# Nanobody design against an ArsR/SmtB family regulator from Ectobacillus ponti

The site on this metalloregulator, an ArsR/SmtB family transcription factor from Ectobacillus ponti, posed a problem of fit. It was largely helical and rich in leucine and other nonpolar residues, with serine, glutamine and lysine among them. A binder had to cover the greasy side chains closely without cutting the polar ones off from hydrogen-bonding partners.

Target sequence, possibly one domain of the protein: MAISKERFEEVADQLRVLSHPTRLQIMSLLFQNEKMNVSTIHATLDIPQSTASQHISKLKSAGLVQGTRDGLEILYEVNKENVQELKQAIQKAS

Starting nanobody (VHH): QVQLVETGGGLVQPGGSLRLSCTASGFSISNQVMTWYRQAPGKQRELVAVIFDQLGYTNYTDSVRGRFTISRDNTKNMVYLQMNSLKPEDTAVYYCNVLGSKSWGQGTQVTVSS

This is the structural model for those sequences.
């Protein structure tokens, strides 16, 4: 199956977003802990909360992370379906 | 006891190949972002390669892209760096680590000399 130009650009954007060490660390934490709020993420990585929020926002915009409201906070997790599609696209582009 | 031990370094001619191994003990490398760094004398440690299996993601510093390949075997708790077409500027002590860790092993010396 040929990958569309639109999908190819989406994959390139996801890879660009992942080329930052802090965003890789956030993804790693979310794989290890399933769901985390921003307070726990910024404290674990020892970075300012505003910095963690900015990186999470970029991961969300690229479709790699999703948030679910839990009371007064948002719990973030890996978007497993989109990550699996990314992995498959990377494998087929080789 | 958490430990990463690098092996496989040595003396090699320009154009040669080496395969480095990293054995982790005391923790599982599954779900970790694993890296190789190198440090030449008098220089700062630099990132060489990164692998994140859950994302199917690998990346390399520009000077080694196309020549080095990072890989891992989660069942053996090992990380590898295949180094081909070696150049004198690849001479350094090589370290493996978990991304973001400040704890470093002894490393393994790679020397590329004619």
């Amino acid at each position: 199956m040929a990958i569309s130009k639109e999908r190819f650009e989406e994959v390139a954007d996801q890879l660009r977003v992942l080329s930052h060490p802090t965003r890789l660390q956030i993804m790693s934490l979310l794989f290890q802990n399933e769901k985390m709020n921003v307070s726990t993420i910024h404290a674990t990585l020892d970075i300012p909360q505003s910095t963690a929020s900015q990186h999470i926002s970029k991961l969300k915009s690229a479709g790699l992370v999703q948030g679910t409201r839990d009371g007064l906070e948002i719990l973030y997790e890996v978007n497993k379906e989109n990550v699996q599609e990314l992995k498959q696209a990377i494998q087929k582009a080789s | 006891q958490v430990q990463l031990v690098e092996t496989g370094g040595g003396l090699v001619q320009p154009g040669g190949s080496l395969r480095l191994s990293c054995t982790a003990s005391g923790f599982s490398i599954s779900n970790q972002v694993m890296t190789w760094y190198r440090q030449a004398p008098g220089k700062q440690r630099e990132l060489v390669a990164v692998i994140f299996d859950q994302l199917g993601y690998t990346n390399y510093t520009d000077s080694v892209r196309g020549r080095f390949t990072i890989s891992r075997d989660n069942t053996k708790n090992m990380v590898y760096l295949q180094m081909n077409s070696l150049k004198p500027e690849d001479t350094a002590v090589y370290y493996c680590n978990v991304l973001g860790s400040k704890s470093w092993g002894q490393g393994t010396q790679v020397t590329v000399s004619s």

All structures and effects described here were predicted, and none rests on a binding measurement. Numbering is sequential along each chain and follows no antibody scheme.

At the start, most of the contact came from the binder's CDR2. Its F52 lay against target L24, M27, S28 and F31, and its Q54 also rested on F31. Binder L55 met target L18, M27, F31 and V83, while binder Y57 covered target L15, L18 and L24 and hydrogen-bonded to S19. In CDR1, N31 made a backbone hydrogen bond with target S28. In CDR3, L99 sat against target P21, L24 and Q25.

Each round changed the binder, starting from the working design, meaning the best one up to that point.

## Round 1: L55W + N59L

The L55W + N59L variant showed greatly reduced predicted binding and was dropped. It could not be placed reliably on the target. Binder L55 had sat among target L18, M27, F31 and V83, whereas binder N59 had only grazed S19. Crowding by the large tryptophan ring was a plausible cause, but the two CDR2 changes were not separated.

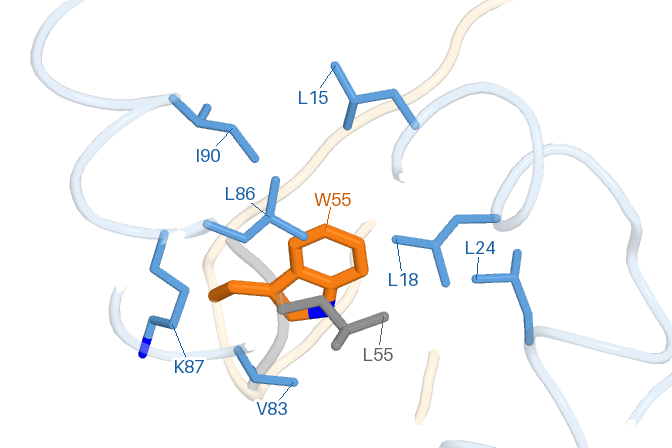
L55W laid onto the earlier pose near target L18, L24 and V83, with the old side chain gray, the new one orange and target residues blue. Dashes in these pictures mark polar contacts in a single prediction; the discussion ignores those that don't recur across predictions.

## Round 2: Q32Y + D53E

Versus the working design, Q32Y + D53E was predicted to be the stronger binder, and both changes were carried forward. In CDR1, the binder's Q32 had hardly reached the target's own Q32, but tyrosine lay against it and formed a hydrogen bond. In CDR2, D53 had only brushed target K87. Glutamate, one carbon longer, made a salt bridge and a backbone hydrogen bond with that lysine. Binder V33 also gained contact with target L24. Both replacements plausibly helped through extra reach, though their shares were unknown.

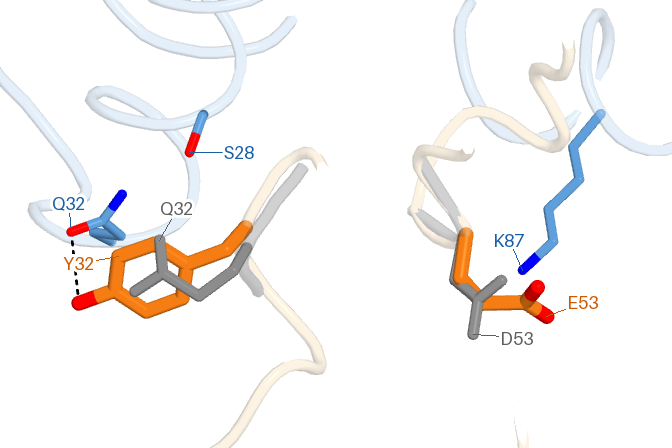
Q32Y + D53E with target S28, Q32 and K87.

## Round 3: Q54N

Our model suggested that Q54N severely hindered recognition of the target, so it was not kept. Binder Q54 had rested on target F31, and the variant had no dependable pose. Asparagine retains the amide but is one carbon shorter and favors different backbone shapes. Either difference could have unsettled this part of CDR2.

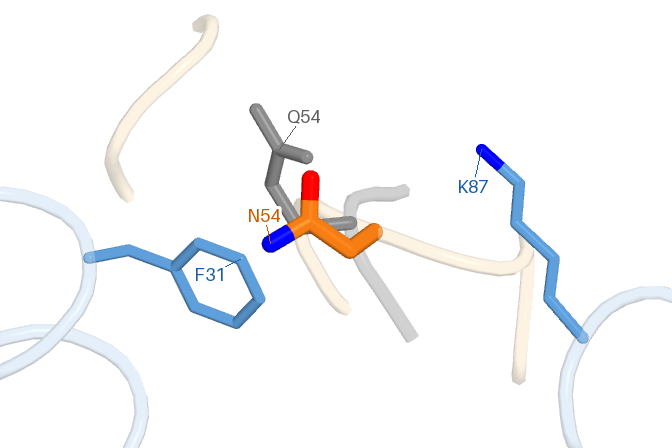
Q54N laid onto the earlier pose, beside target F31 and K87.

## Round 4: S28T

The S28T variant was expected to bind about as well as the working design, which stayed in place. This was the binder's S28, in CDR1. Neither serine nor threonine made lasting contact with the target, so the added methyl group apparently had nothing to act on.

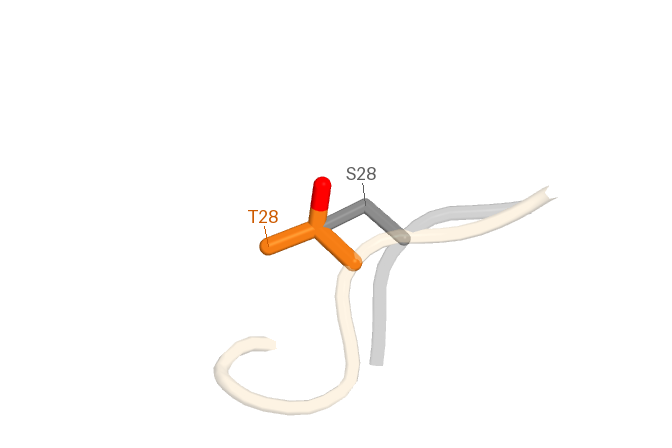
S28T on the binder, with no target residue close enough to draw.

## Round 5: G100P

In the modelled complex, G100P was an affinity-reducing change and was set aside. Glycine in CDR3 had only skimmed target Q25, while proline lay against target L29 and L45. Binder V33 moved from target L24 to S28, binder F52 gained contact with L24, and binder L99 formed a backbone hydrogen bond with target S28.

However, the hydrogen bonds from binder N31 to target S28 and from binder Y32 to target Q32 both disappeared. Replacing flexible glycine with rigid proline seemed to shift the whole fit, at a cost the new contacts did not repay.

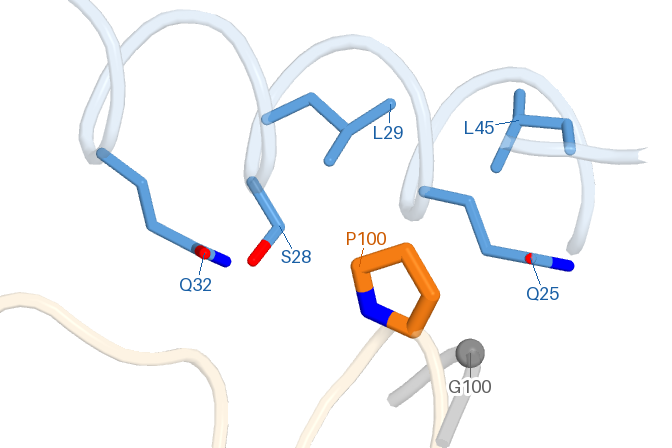
G100P with the old binder laid onto the new pose, near target Q25, L29 and L45.

## Round 6: Q54P

With Q54P applied, contact with the target was predicted to strengthen, and the variant became the working design. Proline rested on target F31, as glutamine had. Elsewhere, binder F52 gained packing against target L24, and binder L99 added a backbone hydrogen bond to Q25. A proline ring sits well on an aromatic face and also restricts the backbone, so it may have held CDR2 in a shape that suited the site.

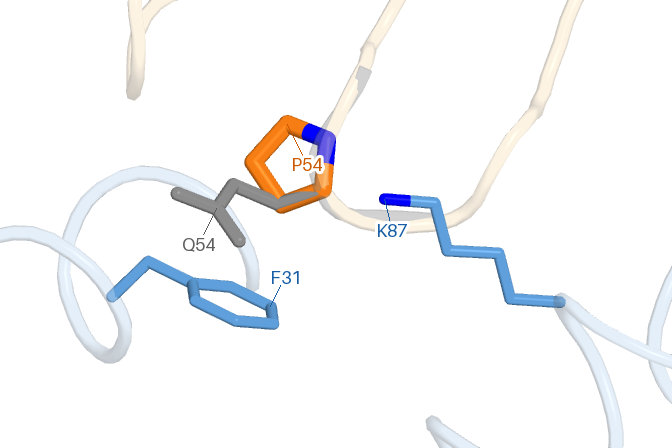
Q54P beside target F31 and K87.

## Round 7: L99A

The L99A variant showed reduced predicted binding, and leucine was retained. Alanine preserved the backbone hydrogen bond with target Q25 but gave up the packing against P21 and Q25. This suggested that the nonpolar bulk of the CDR3 side chain contributed something the backbone alone could not supply.

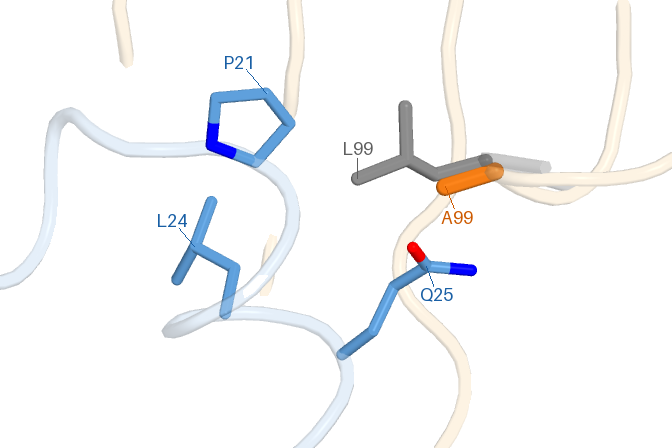
L99A with target P21, L24 and Q25.

## Round 8: N59Q

Versus the working design, N59Q was probably an equally good binder in the model, and it was not adopted. Asparagine in CDR2 had made only glancing contact with target S19, and the longer glutamine found no steady partner. The position appeared too peripheral for this swap to matter.

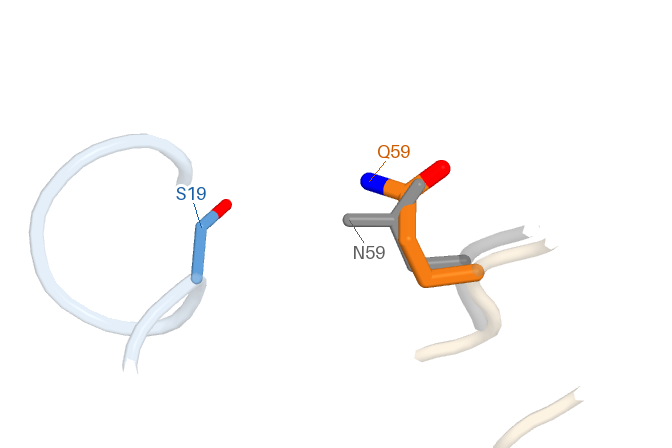
N59Q near target S19.

## Round 9: P54S + Y57H

Our model suggested that P54S + Y57H greatly impaired recognition, and the pair was discarded. No reliable complex emerged. Serine removed the ring that had rested on target F31, while histidine put a smaller, more polar ring where tyrosine had covered target L15, L18 and L24. Both made CDR2 less suited to a greasy surface, and either could have been responsible.

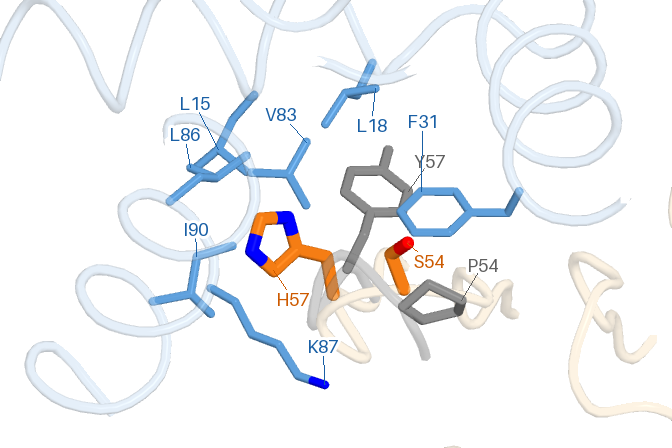
P54S + Y57H laid onto the earlier pose, near target L15, L18 and F31.

## Round 10: Y32F + L99P

The Y32F + L99P variant was expected to bind far less tightly than the working design and went no further. Phenylalanine still lay against target Q32 but, lacking the hydroxyl, lost the hydrogen bond. Proline at binder position 99 scarcely reached target Q25, losing both leucine's packing on P21 and Q25 and the backbone hydrogen bond. CDR1 and CDR3 gave up contacts together, so the loss could not be assigned to one change.

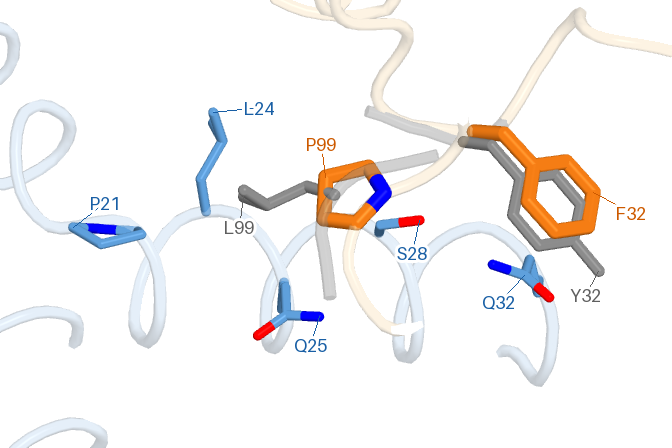
Y32F + L99P with target P21, Q25 and Q32.

## Round 11: P54W

For the modelled complex, P54W was a strongly affinity-reducing change, and proline stayed. Proline had lain against target F31, but the tryptophan variant had no trustworthy placement. An aromatic partner for F31 was chemically reasonable, yet its bulk, or the loss of proline's backbone restraint, may have outweighed any stacking.

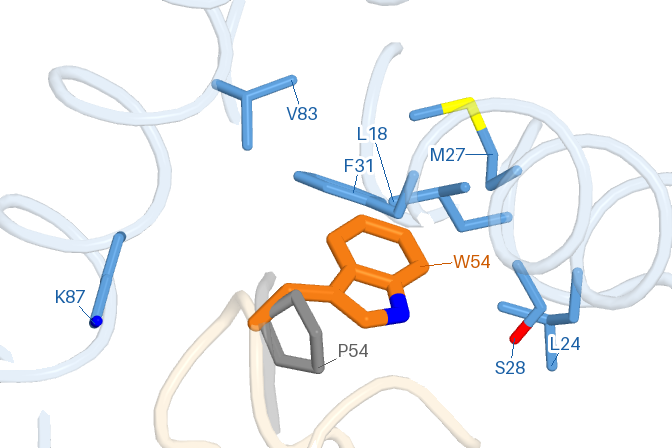
P54W with nearby target residues including M27, F31, V83 and K87.

## Round 12: F52A + L55M

With F52A + L55M applied, contact with the target was predicted to weaken sharply, and neither change was kept. The binding pose became uncertain. Alanine removed the ring that had spanned target L24, M27, S28 and F31. Methionine put a longer, more flexible chain where leucine had met L18, M27, F31 and V83. The missing ring was the likelier cause, although this pair could not establish that.

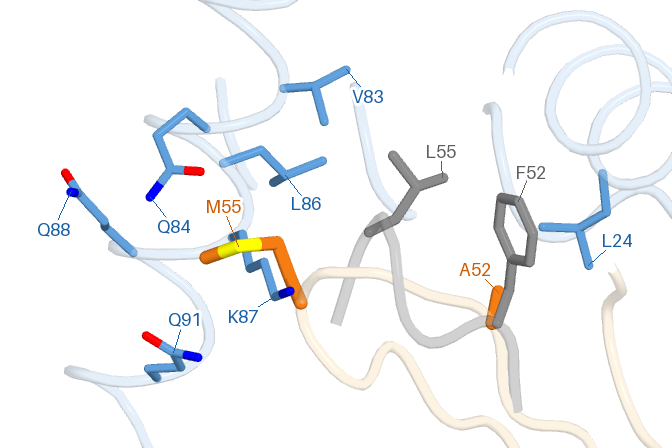
F52A + L55M laid onto the earlier pose, near target L24, V83 and K87.

## Round 13: L55W + L99T

The L55W + L99T variant showed much poorer predicted binding and was dropped, with no credible pose. Tryptophan again replaced the leucine beside target L18, M27, F31 and V83. The shorter, polar threonine replaced the leucine on target P21 and Q25. Both variants containing L55W had fared badly, which cast suspicion on it, but it had not been tested alone.

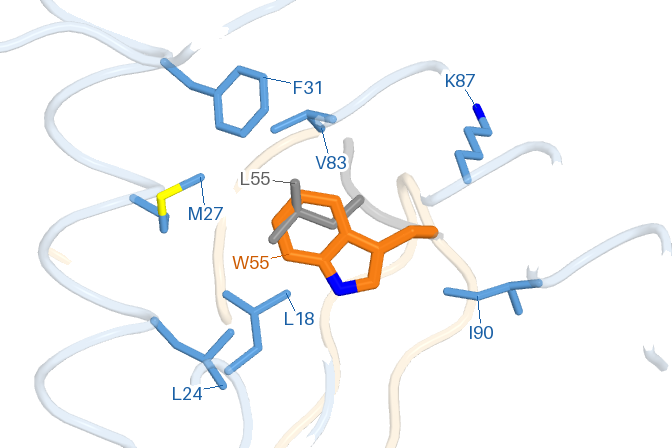
L55W, from the L55W + L99T variant, with target L18, M27, F31 and V83.

## Round 14: F52Q

Versus the working design, F52Q was predicted to be a far weaker binder, so phenylalanine remained. The variant did not settle reliably on the site. Glutamine offered a polar amide where a flat hydrophobic ring had covered target L24, M27, S28 and F31. As a single change, it gave direct support to the idea that binder F52 anchored the interface.

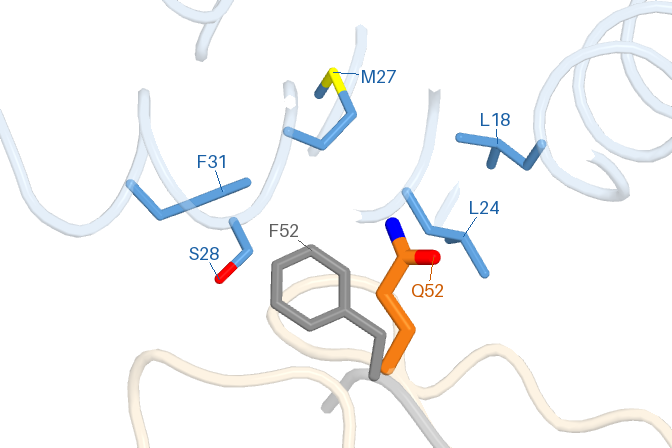
F52Q laid onto the earlier pose, beside target L24, M27, S28 and F31.

## Round 15: N31L

Our model suggested that N31L had little effect on recognition, and the working design was unchanged. Binder N31 by now touched target F31 as well as making its backbone hydrogen bond to target S28. Leucine kept both and added contact with target Q32, while binder F52 lost packing against L24. The gain and loss may have cancelled, and the hydrogen bond evidently did not need asparagine's side chain.

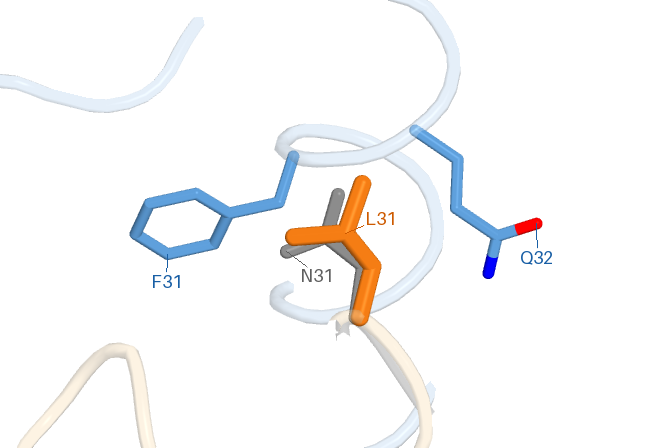
N31L beside target F31 and Q32.

## Round 16: P54F

The P54F variant was expected to bind much less tightly than the working design and was rejected. Proline's contact with target F31 gave way to an unreliable pose. Glutamine had been workable here and proline better, whereas asparagine and both aromatics had each done badly. Neither size nor hydrophobicity alone explained that pattern, which pointed tentatively to the local shape of CDR2.

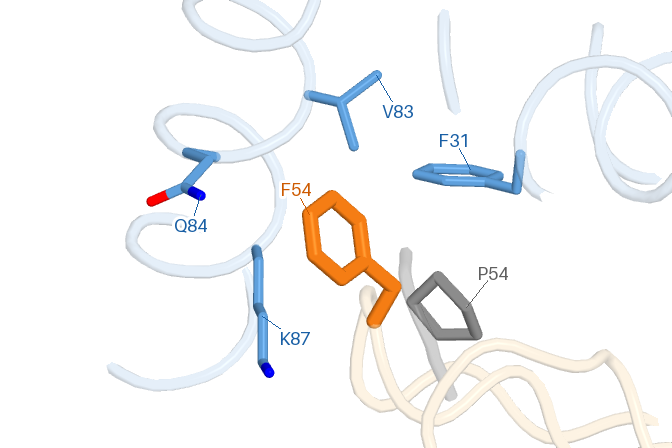
P54F with target F31, V83, Q84 and K87.

## Round 17: L55V

In the modelled complex, L55V was an affinity-enhancing change and was carried forward. Valine kept leucine's contacts with target L18, F31 and V83 but no longer reached M27. Binder Y57 traded packing on target L15 for packing on S19, and binder L99 lost its backbone hydrogen bond to Q25. These contacts did not explain the gain. The smaller, branched side chain may simply have fitted with less strain.

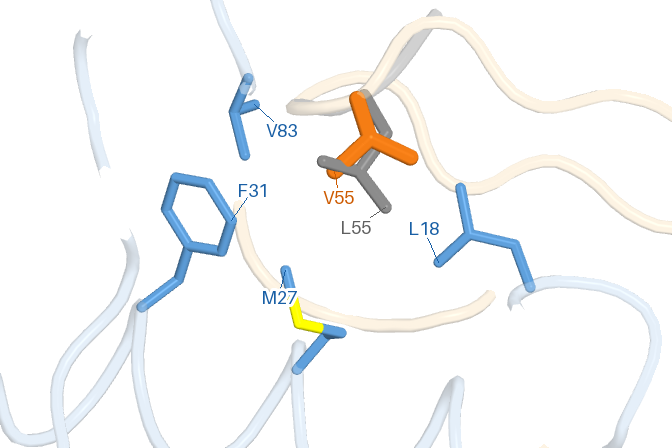
L55V among target L18, M27, F31 and V83.

## Round 18: V55Y

With V55Y applied, contact with the target was predicted to weaken greatly, so valine stayed. Tyrosine still met target L18 and V83 and extended to L86 and K87, but it lost F31. The large ring seemed to fit only by leaving the spot valine had filled. This agreed with the poor tryptophan variants and suggested a preference for a compact side chain.

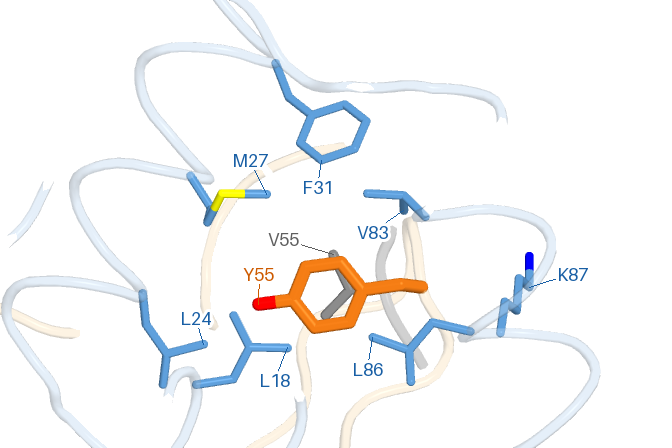
V55Y with target L18, F31, V83, L86 and K87.

## Round 19: N31Y

The N31Y variant showed essentially unchanged predicted binding and was not adopted. Like leucine before it, tyrosine kept the backbone hydrogen bond to target S28 and the contact with F31, and it also reached target Q32. This CDR1 position seemed to accept quite different side chains without rewarding the extra coverage.

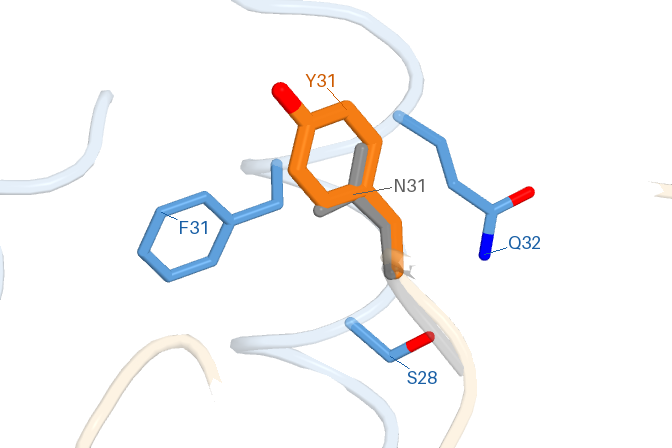
N31Y with target S28, F31 and Q32.

## The resulting design

The best design overall carried Q32Y + D53E + Q54P + L55V. It was predicted to bind far better than the starting nanobody, and its interface was modelled with confidence.

Final sequence: QVQLVETGGGLVQPGGSLRLSCTASGFSISNYVMTWYRQAPGKQRELVAVIFEPVGYTNYTDSVRGRFTISRDNTKNMVYLQMNSLKPEDTAVYYCNVLGSKSWGQGTQVTVSS

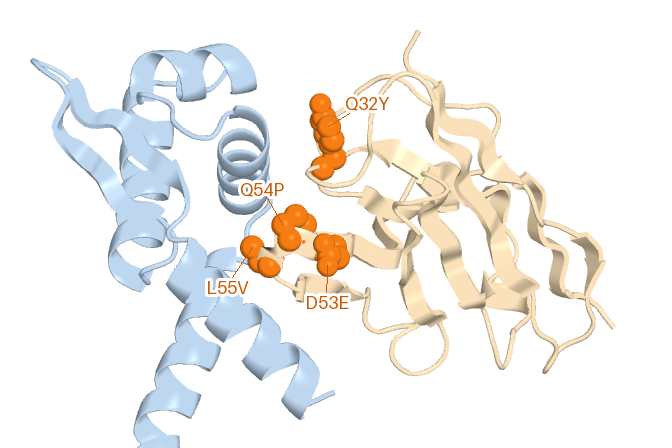
The whole final complex, with the target pale blue, the binder pale orange and the side chains that differ from the start as orange spheres.

## What the target wanted from a binder

The predictions favored a closely fitted, hydrophobic CDR2. Binder F52 supplied an aromatic ring across target L24, M27, S28 and F31. Proline was the best residue tried at binder position 54, against F31, and compact valine was best at 55, against L18, F31 and V83. Binder Y57 covered target L18 and L24 and hydrogen-bonded to S19, though it was never changed alone.

Around that core, the predictions favored glutamate at binder position 53 to pair with target K87, and tyrosine at 32 to hydrogen-bond with target Q32. These two were supported as a pair. Binder V33 added contact with target L24, and position 99 did best with leucine against target P21 and Q25. Binder positions 28, 31 and 59 tolerated the single changes tried but gained nothing from them.

The changes to avoid, by the same predictions, were loss of the ring at binder position 52, asparagine or aromatics at 54, large rings at 55, a shortened side chain at 99 and proline at 100. Touching more of the target was not enough in itself, and the modelled fit of the core appeared to matter more.